Biochemist: How does a helical binder hold on to a surface where hydrophobic side chains and exposed strand backbone lie among charged groups? That is the problem at this site on the chemotaxis protein CheW from Gallaecimonas.

The target sequence is: MLHDLLTFHCANDCFALPIDVVREIRGWQKTRKVPDAPPHLLGLVMLRDNSMPVLDLGRRLGLGATKVEATTVVIVVQQGQGPALGLVVDAVADVLQVSEGDLKPAPQMGQCLAQGAVKGVLGRGDEMLLLLDVEHLFDFDEIFSLVDSAFSKEESHSCP

The starting minibinder, of 64 residues, is: DEEELRALEASAERTDDLFNDRLASLVRQGPSARREIRRLFRRYIRFLARVARKLLARRARMAQ

Here is the predicted structure of the unmutated complex.
């Protein structure tokens, strides 16, 4: 079976995710801070009257904070009917087709990468491409609980 | 120089909008649109690479 992957850079590493979960790619935009957010939750952006959390992938993976530059993009991901999330990455790189046979099991990655965050690895010349498991990359319940709390506070400060 | 940068940013924003509108349309068509989605991503990534090249070239000129 063939897989279509979007590849991108985060710190000095190359990652991939299935293009099937990608809904948008946007340039960096300012975020609205969320009180009491974990370091990898940069804040919210407005998307057609809805707030979307924006997450720093580098911080989540223990690779360091993303430095916003002209190449910085937000990849909007959504699985099925689930909520949308923005992932900040250093740059998008390519689209690849790979077969199941090309995907090797991820080695034990140590404490720097969360367990289950990487589904497998692909060789590409001298580089290793890490396939992310979007479902296990973040604690979605925690993130959206914080978003809901921020929305409630925003509503209580509204004027008529 | 500042106006050139703003023009590049505006062009990128328009291209982002066109890409995202087309992607949403193709996703709605389902699995039969997979080849078109791949082509759309590849074209957009090439555009982003061109934008990045222009910014790096400007930075190199300013460093001299």
């Amino acid at each position: 079976m063939l897989h279509d992957l979007l590849t991108f850079h985060c710190a000095n590493d190359c990652f991939a995710l299935p293009i099937d979960v990608v809904r948008e790619i946007r340039g960096w935009q300012k975020t609205r801070k969320v009180p009491d957010a974990p370091p990898h939750l940069l804040g919210l952006v407005m998307l057609r009257d809805n707030s979307m959390p924006v997450l720093d992938l580098g911080r989540r993976l223990g690779l360091g904070a993303t430095k916003v530059e002209a190449t910085t993009v937000v990849i909007v991901v959504q699985q099925g009917q689930g909520p949308a999330l923005g992932l900040v990455v250093d740059a998008v790189a390519d689209v690849l087709q790979v077969s199941e046979g090309d995907l090797k099991p991820a080695p034990q990655m140590g404490q720097c990468l969360a367990q289950g965050a990487v589904k497998g690895v692909l060789g590409r010349g001298d580089e290793m491409l890490l396939l992310l498991d979007v479902e296990h990359l973040f604690d979605f319940d925690e993130i959206f609980s914080l978003v809901d709390s921020a929305f409630s506070k925003e509503e209580s400060h509204s004027c008529p | 120089d500042e106006e050139e940068l703003r023009a590049l940013e505006a062009s990128a924003e328009r291209t982002d909008d066109l890409f995202n509108d087309r992607l949403a349309s193709l996703v709605r068509q389902g699995p039969s649109a997979r080849r078109e989605i791949r082509r759309l991503f590849r074209r957009y990534i090439r555009f982003l690479a061109r934008v990045a090249r222009k910014l790096l070239a400007r930075r190199a000129r300013m460093a001299q």

Structural biologist: It lays two helices against the site, so we can follow their side chains one swap at a time. Each step is compared with the parent, meaning the best design so far. The structures are computed, and each swap's effect is inferred from a model's assessment of the predicted interface, with nothing measured.

Biochemist: Take R34S. In helix 2, the binder's Arg34 rests against target Asp4 and forms salt bridges with it and Asp20. What happens with serine?

Structural biologist: The variant is predicted to bind worse, so Arg34 stays. The model cannot place this binder reliably, which leaves the new contacts unknown. Serine may simply be too short to reach the acidic patch.

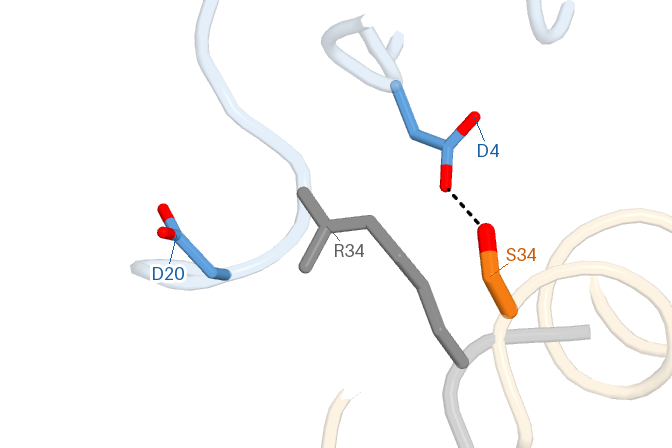
R34S is shown near target Asp4 and Asp20, with the old side chain gray, the new one orange and target residues blue. Only one of the repeated predictions is pictured each time, with dashes for its possible hydrogen bonds; only those that persist from model to model count as bonds in the text.

Biochemist: Binder Arg42 pairs with target Asp94 and hydrogen-bonds to the backbone of Val95. How does R42W fare?

Structural biologist: It is strongly disfavored by the calculation, and no dependable arrangement of the complex emerges. A rigid, largely hydrophobic indole probably fits poorly where a flexible side chain meets a carboxylate and polar backbone.

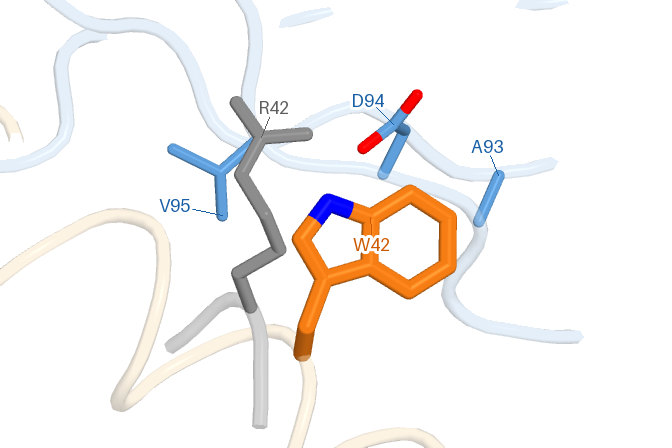
R42W is shown with target Ala93, Asp94 and Val95.

Biochemist: On helix 1, Asn20 lies against target Glu24 and hydrogen-bonds to the backbone of Ile25. What about N20Q?

Structural biologist: That variant is predicted to bind far more weakly, and its placement is uncertain. Glutamine keeps the amide but adds a methylene. Since backbone hydrogen bonds demand particular distances and angles, I suspect the extra length puts the amide out of register.

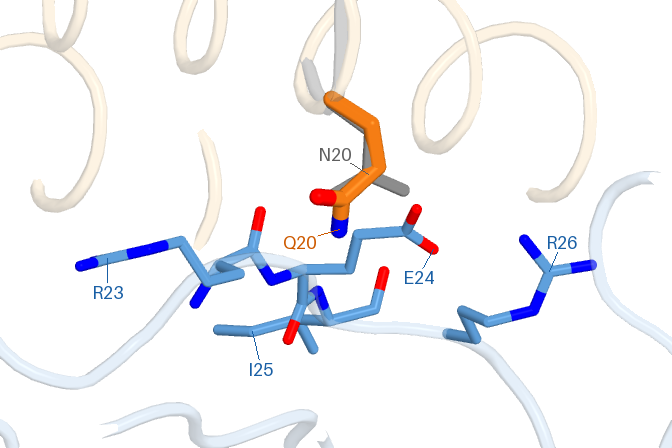
N20Q, laid onto the parent's pose, is shown with target Arg23, Glu24, Ile25 and Arg26.

Biochemist: Leu48, on the binder's helix 2, only grazes target Val92. What does L48R do?

Structural biologist: The predicted effect is large and positive, and this becomes the parent. The arginine lies against target Val73, while binder Asp16 gains a hydrogen bond to the backbone of target Gly27. Its long stem may reach hydrophobic surface while the charged tip stays solvated, perhaps helping helix 1 settle too.

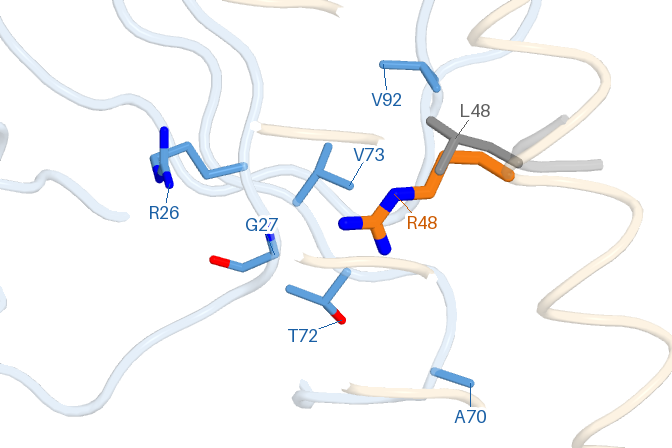
L48R is shown among target Arg26, Gly27, Val73 and Val92.

Biochemist: Farther along that helix, Leu55 touches Ala70 in a target loop. And L55F?

Structural biologist: It is predicted to be neutral, so the parent keeps leucine. Phenylalanine meets the same alanine, whose small methyl group probably offers little extra surface for a ring to cover.

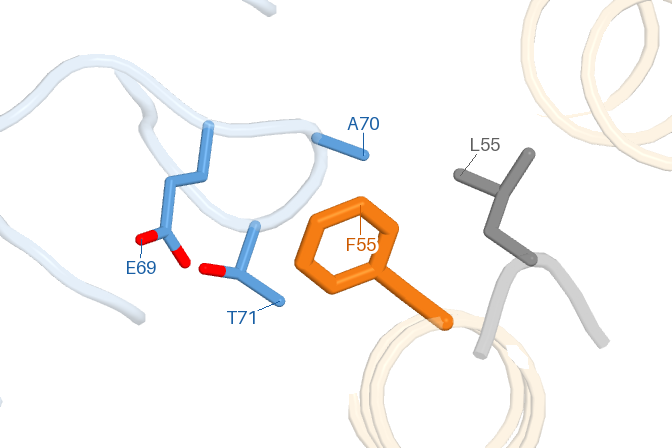
L55F is shown beside target Glu69, Ala70 and Thr71.

Biochemist: Binder Arg59 just brushes target Glu69 and Ala70. What follows from R59L?

Structural biologist: Predicted binding is about the same, and the swap is set aside. Leucine makes no persistent contact with the target, suggesting that this position lies beyond the working interface.

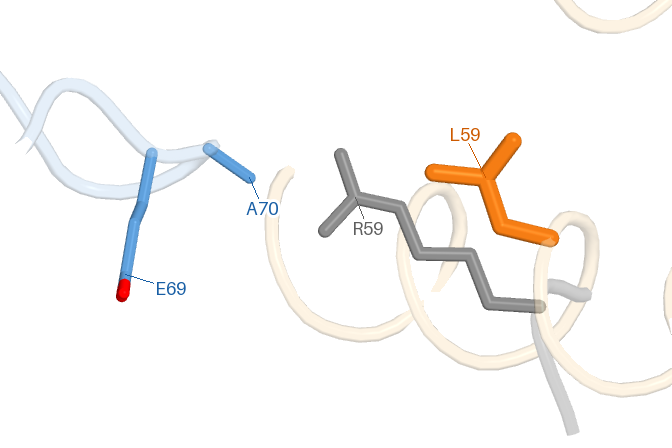
R59L is shown near target Glu69 and Ala70.

Biochemist: The parent's Arg48 sits against target Val73. How does R48F compare?

Structural biologist: It is predicted to bind much worse, so arginine stays. The ring touches target Gly27, Thr71 and Val73, while binder Phe41 loses contact with target Leu6. Touching more residues need not mean fitting better. Both leucine and phenylalanine trail arginine here, which suggests a preference for a flexible chain with a polar end.

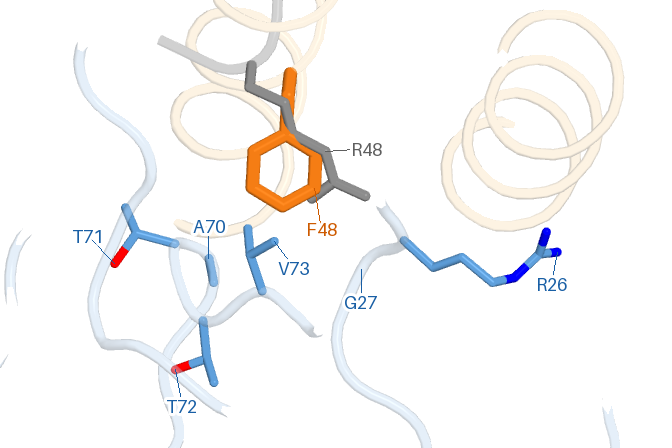
R48F is shown among target Gly27, Thr71 and Val73.

Biochemist: In this parent, Arg42 lies against target Val95 and hydrogen-bonds to its backbone. What about R42L?

Structural biologist: The calculation disfavors it, and it is dropped. Leucine still touches Val95, but its side chain cannot make the hydrogen bond. Binder Ile45 gains contact with target Leu6 and Val95, and binder Arg46 pairs with target Asp94. However, the salt bridges from binder Asp17 to target Arg26 and binder Arg34 to target Asp4 disappear, as does the contact of binder Phe41 with Leu6. A purely hydrophobic residue may suit this polar edge poorly.

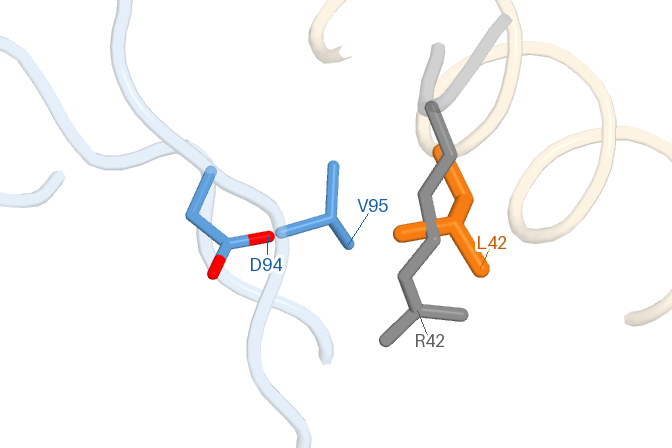
R42L is shown with target Asp94 and Val95.

Biochemist: Binder Arg34 now leans on target Asp4 and forms a salt bridge with it. What does R34Y give?

Structural biologist: Little changes in predicted binding, and the parent stands. Tyrosine hydrogen-bonds to Asp4 and touches both it and target Ile19. Binder Ile45 and Arg48 gain hydrophobic contacts, while binder Phe41 loses target Leu6, Ile25 and Val95. Taken with serine, this suggests that reaching Asp4 with a polar group matters more than carrying a charge.

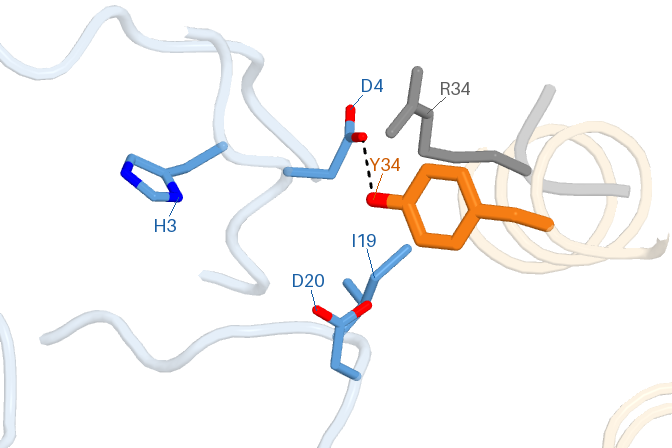
R34Y is shown with target His3, Asp4, Ile19 and Asp20.

Biochemist: Consider L55I, at the binder leucine that meets target Ala70. How does its isomer do?

Structural biologist: It is predicted to bind more tightly and becomes the parent. Isoleucine touches that same alanine, so the contacts do not explain the gain. Branching nearer the backbone might give a closer fit, but that is conjecture.

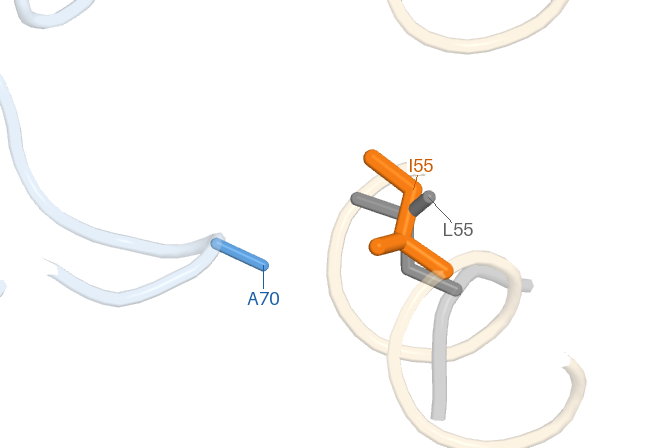
L55I is shown beside target Ala70.

Biochemist: Tyr44, in helix 2, rests on the target's strand residue Ile25. What happens with Y44M?

Structural biologist: The swap is predicted to be beneficial and is carried forward. Methionine keeps the Ile25 contact. Binder Asp17 gains a salt bridge to the target's own Arg48, and binder Arg34 and Ile45 reach target Ile19 and Leu6, respectively. Meanwhile, binder Asp16, Phe19 and Phe41 lose their respective contacts with target Arg26, Ile25 and Leu6. A slimmer, flexible side chain may let the helices seat differently.

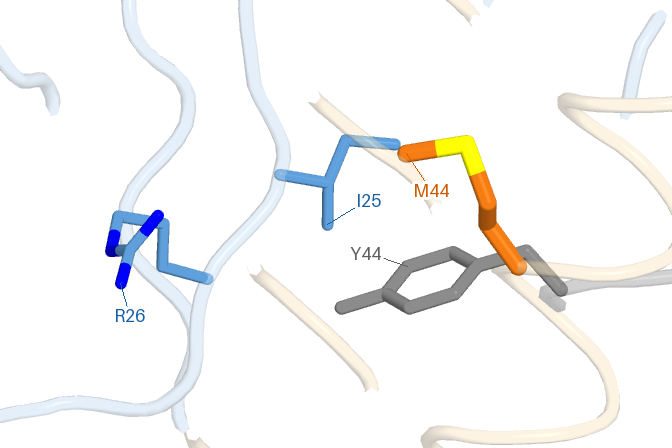
Y44M is shown with target Ile25 and Arg26.

Biochemist: Pro31 sits in the binder's loop, with no lasting target contact. And P31G?

Structural biologist: The calculation neither favors nor disfavors it, so proline remains. Glycine also stays clear of the target, and the added backbone freedom seems to matter little to the modelled interface.

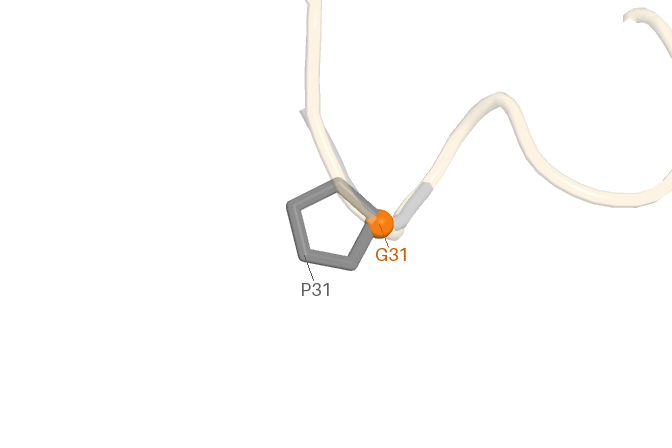
P31G is shown with no target residue close enough to be drawn.

Biochemist: Binder Phe41 covers target Ile19, Val22, Ile25 and Val95. What is the result of F41S?

Structural biologist: It is predicted to be neutral, and the parent keeps phenylalanine. Serine only skims Ile19 and Val95. Binder Ile37 takes over from Arg34 against Ile19, and binder Asp16 regains target Arg26. That might compensate in part, but the contacts do not really explain why losing so much hydrophobic surface is tolerated.

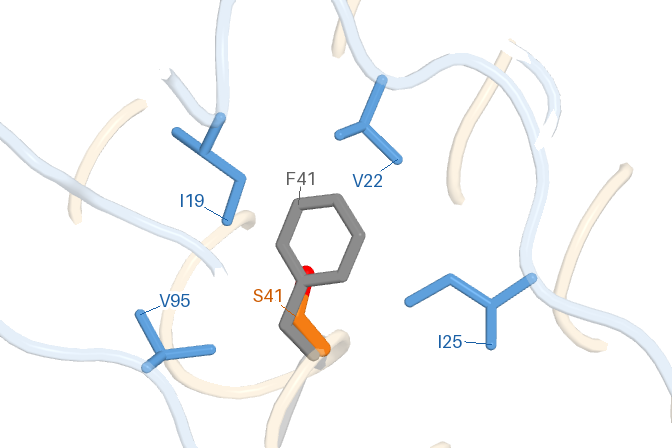
F41S is shown among target Ile19, Val22, Ile25 and Val95.

Biochemist: The parent's Arg42 still touches target Val95 and bonds to its backbone. What does reversing the charge with R42E do?

Structural biologist: The variant is predicted to bind about as well, and is not adopted. Glutamate lies against Val95 without the hydrogen bond, and binder Arg34 loses target Ile19. Neither that bond nor the positive charge seems essential, then. Arginine and glutamate share a flexible stem and polar tip, which tryptophan and leucine lack, although these swaps come from different parents.

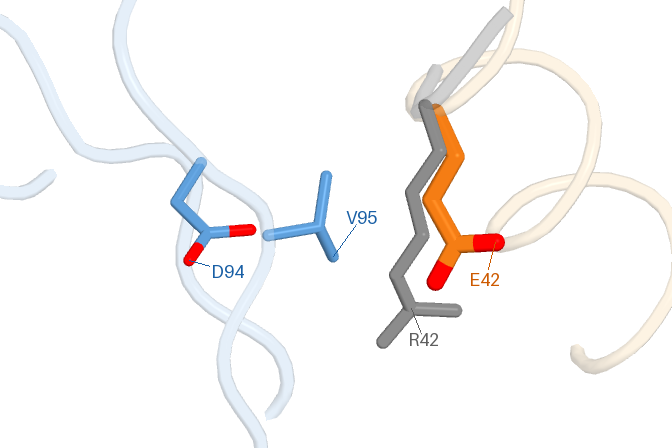
R42E is shown beside target Asp94 and Val95.

Biochemist: Binder Leu56 also contacts target Ala70. How does L56E come out?

Structural biologist: There is no appreciable predicted effect, so leucine stays. Glutamate maintains the Ala70 contact, perhaps through its methylenes, with the carboxylate free to face water.

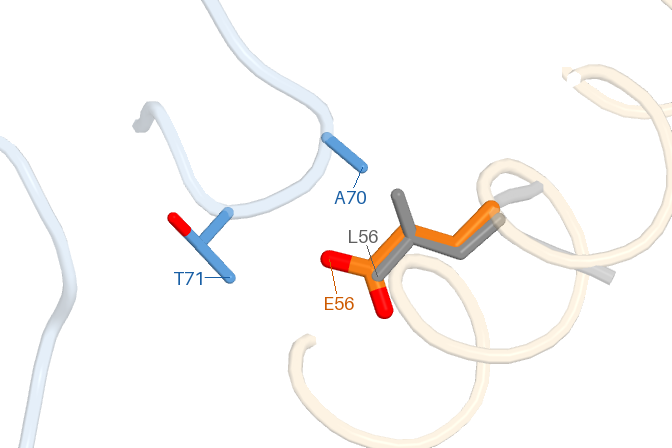
L56E is shown near target Ala70 and Thr71.

Biochemist: Ile45, in helix 2, lies across target Leu6, Val92, Ala93 and Asp94. What about I45F?

Structural biologist: This step is predicted to be neutral and leaves the parent unchanged. Phenylalanine keeps those partners and adds target Ile25 and Val95, while binder Phe41 trades Val95 for Leu6. The neighboring rings may just be dividing the same hydrophobic surface differently.

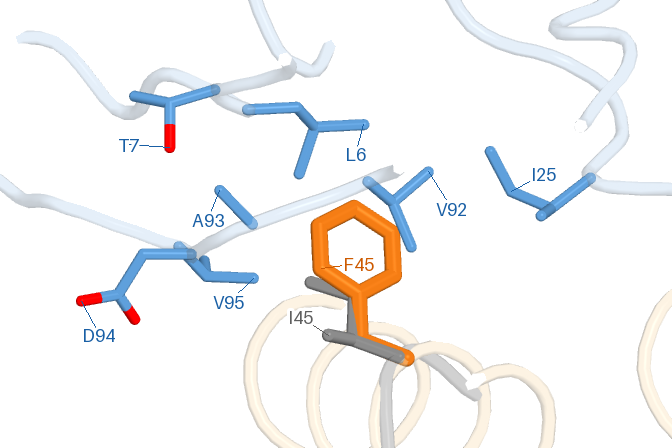
I45F is shown among target Leu6, Ile25, Val92, Ala93, Asp94 and Val95.

Biochemist: And I45V, which shortens that same isoleucine over the target's strands?

Structural biologist: Predicted binding again hardly moves, and isoleucine is retained. Valine touches target Val92 and Ala93 but no longer Leu6 or Asp94. Binder Arg38 and Phe41 lose target Val95, and binder Arg34 loses target Ile19. Position 45 appears to accept hydrophobic side chains of quite different sizes.

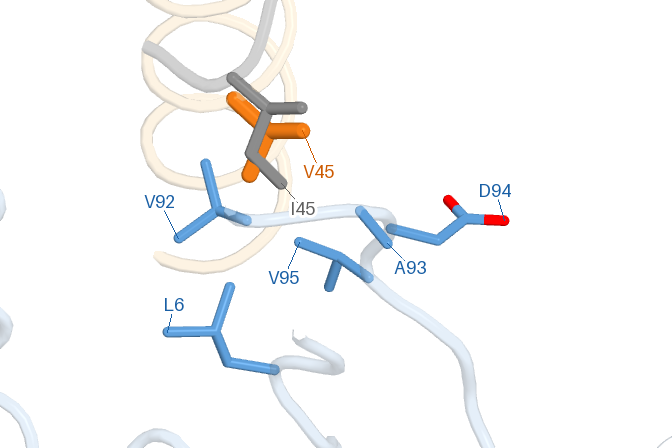
I45V is shown with target Leu6, Val92, Ala93, Asp94 and Val95.

Biochemist: Binder Ile37 makes only glancing contact with target Ile19. What does I37M do?

Structural biologist: It is predicted to bind neither better nor worse, so it is not kept. Methionine settles against Ile19 and binder Asp16 meets target Arg26, but binder Asp17 loses its salt bridge to target Arg48. The gains and the loss may offset each other.

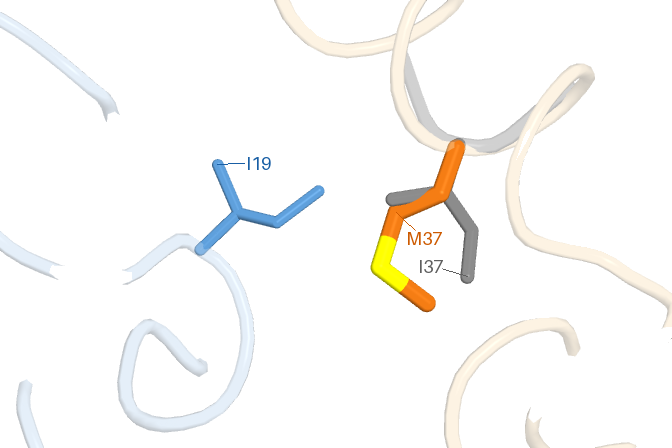
I37M is shown beside target Ile19.

Biochemist: Which design ranks best overall?

Structural biologist: The one carrying L48R, L55I and Y44M. It is predicted to bind far better than the start, and its interface is modelled with confidence.

Its sequence is: DEEELRALEASAERTDDLFNDRLASLVRQGPSARREIRRLFRRMIRFRARVARKILARRARMAQ

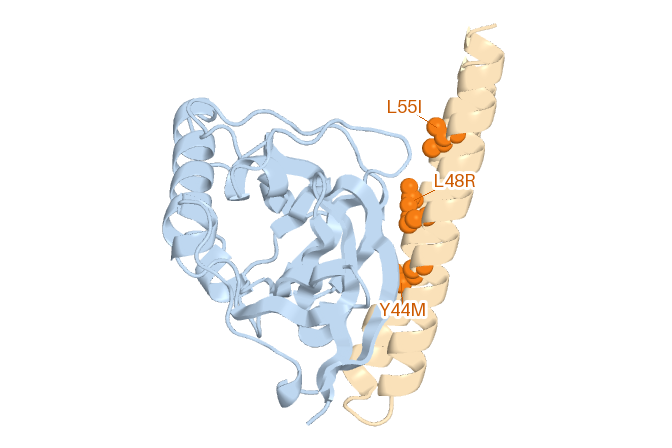
The whole final complex is shown with the target pale blue, the binder pale orange and the side chains that differ from the start as orange spheres.

Biochemist: So what does this target want from a binder?

Structural biologist: The predictions favor well-placed polar groups around a hydrophobic center. On helix 1, Asn20 and Asp16 hydrogen-bond to the backbone of target Ile25 and Gly27, respectively, while binder Asp17 and Asp21 pair with target arginines. On helix 2, Arg34 and Arg38 meet target Asp4. Position 34 seems to need reach and a hydrogen-bonding end, and position 42 a flexible polar chain of either charge.

The largest predicted gain comes from arginine at binder position 48, which ends up against target Val73 and Val92. Methionine is favored at 44, over target Ile25, and isoleucine at 55, against target Ala70. Binder Phe41 and Ile45 cover the hydrophobic center, yet tolerate the individual swaps tried there.

The predictions argue against glutamine at binder position 20, serine at 34, tryptophan or leucine at 42, and leucine or phenylalanine at 48. Added hydrophobic contact alone brings no dependable predicted gain on this surface.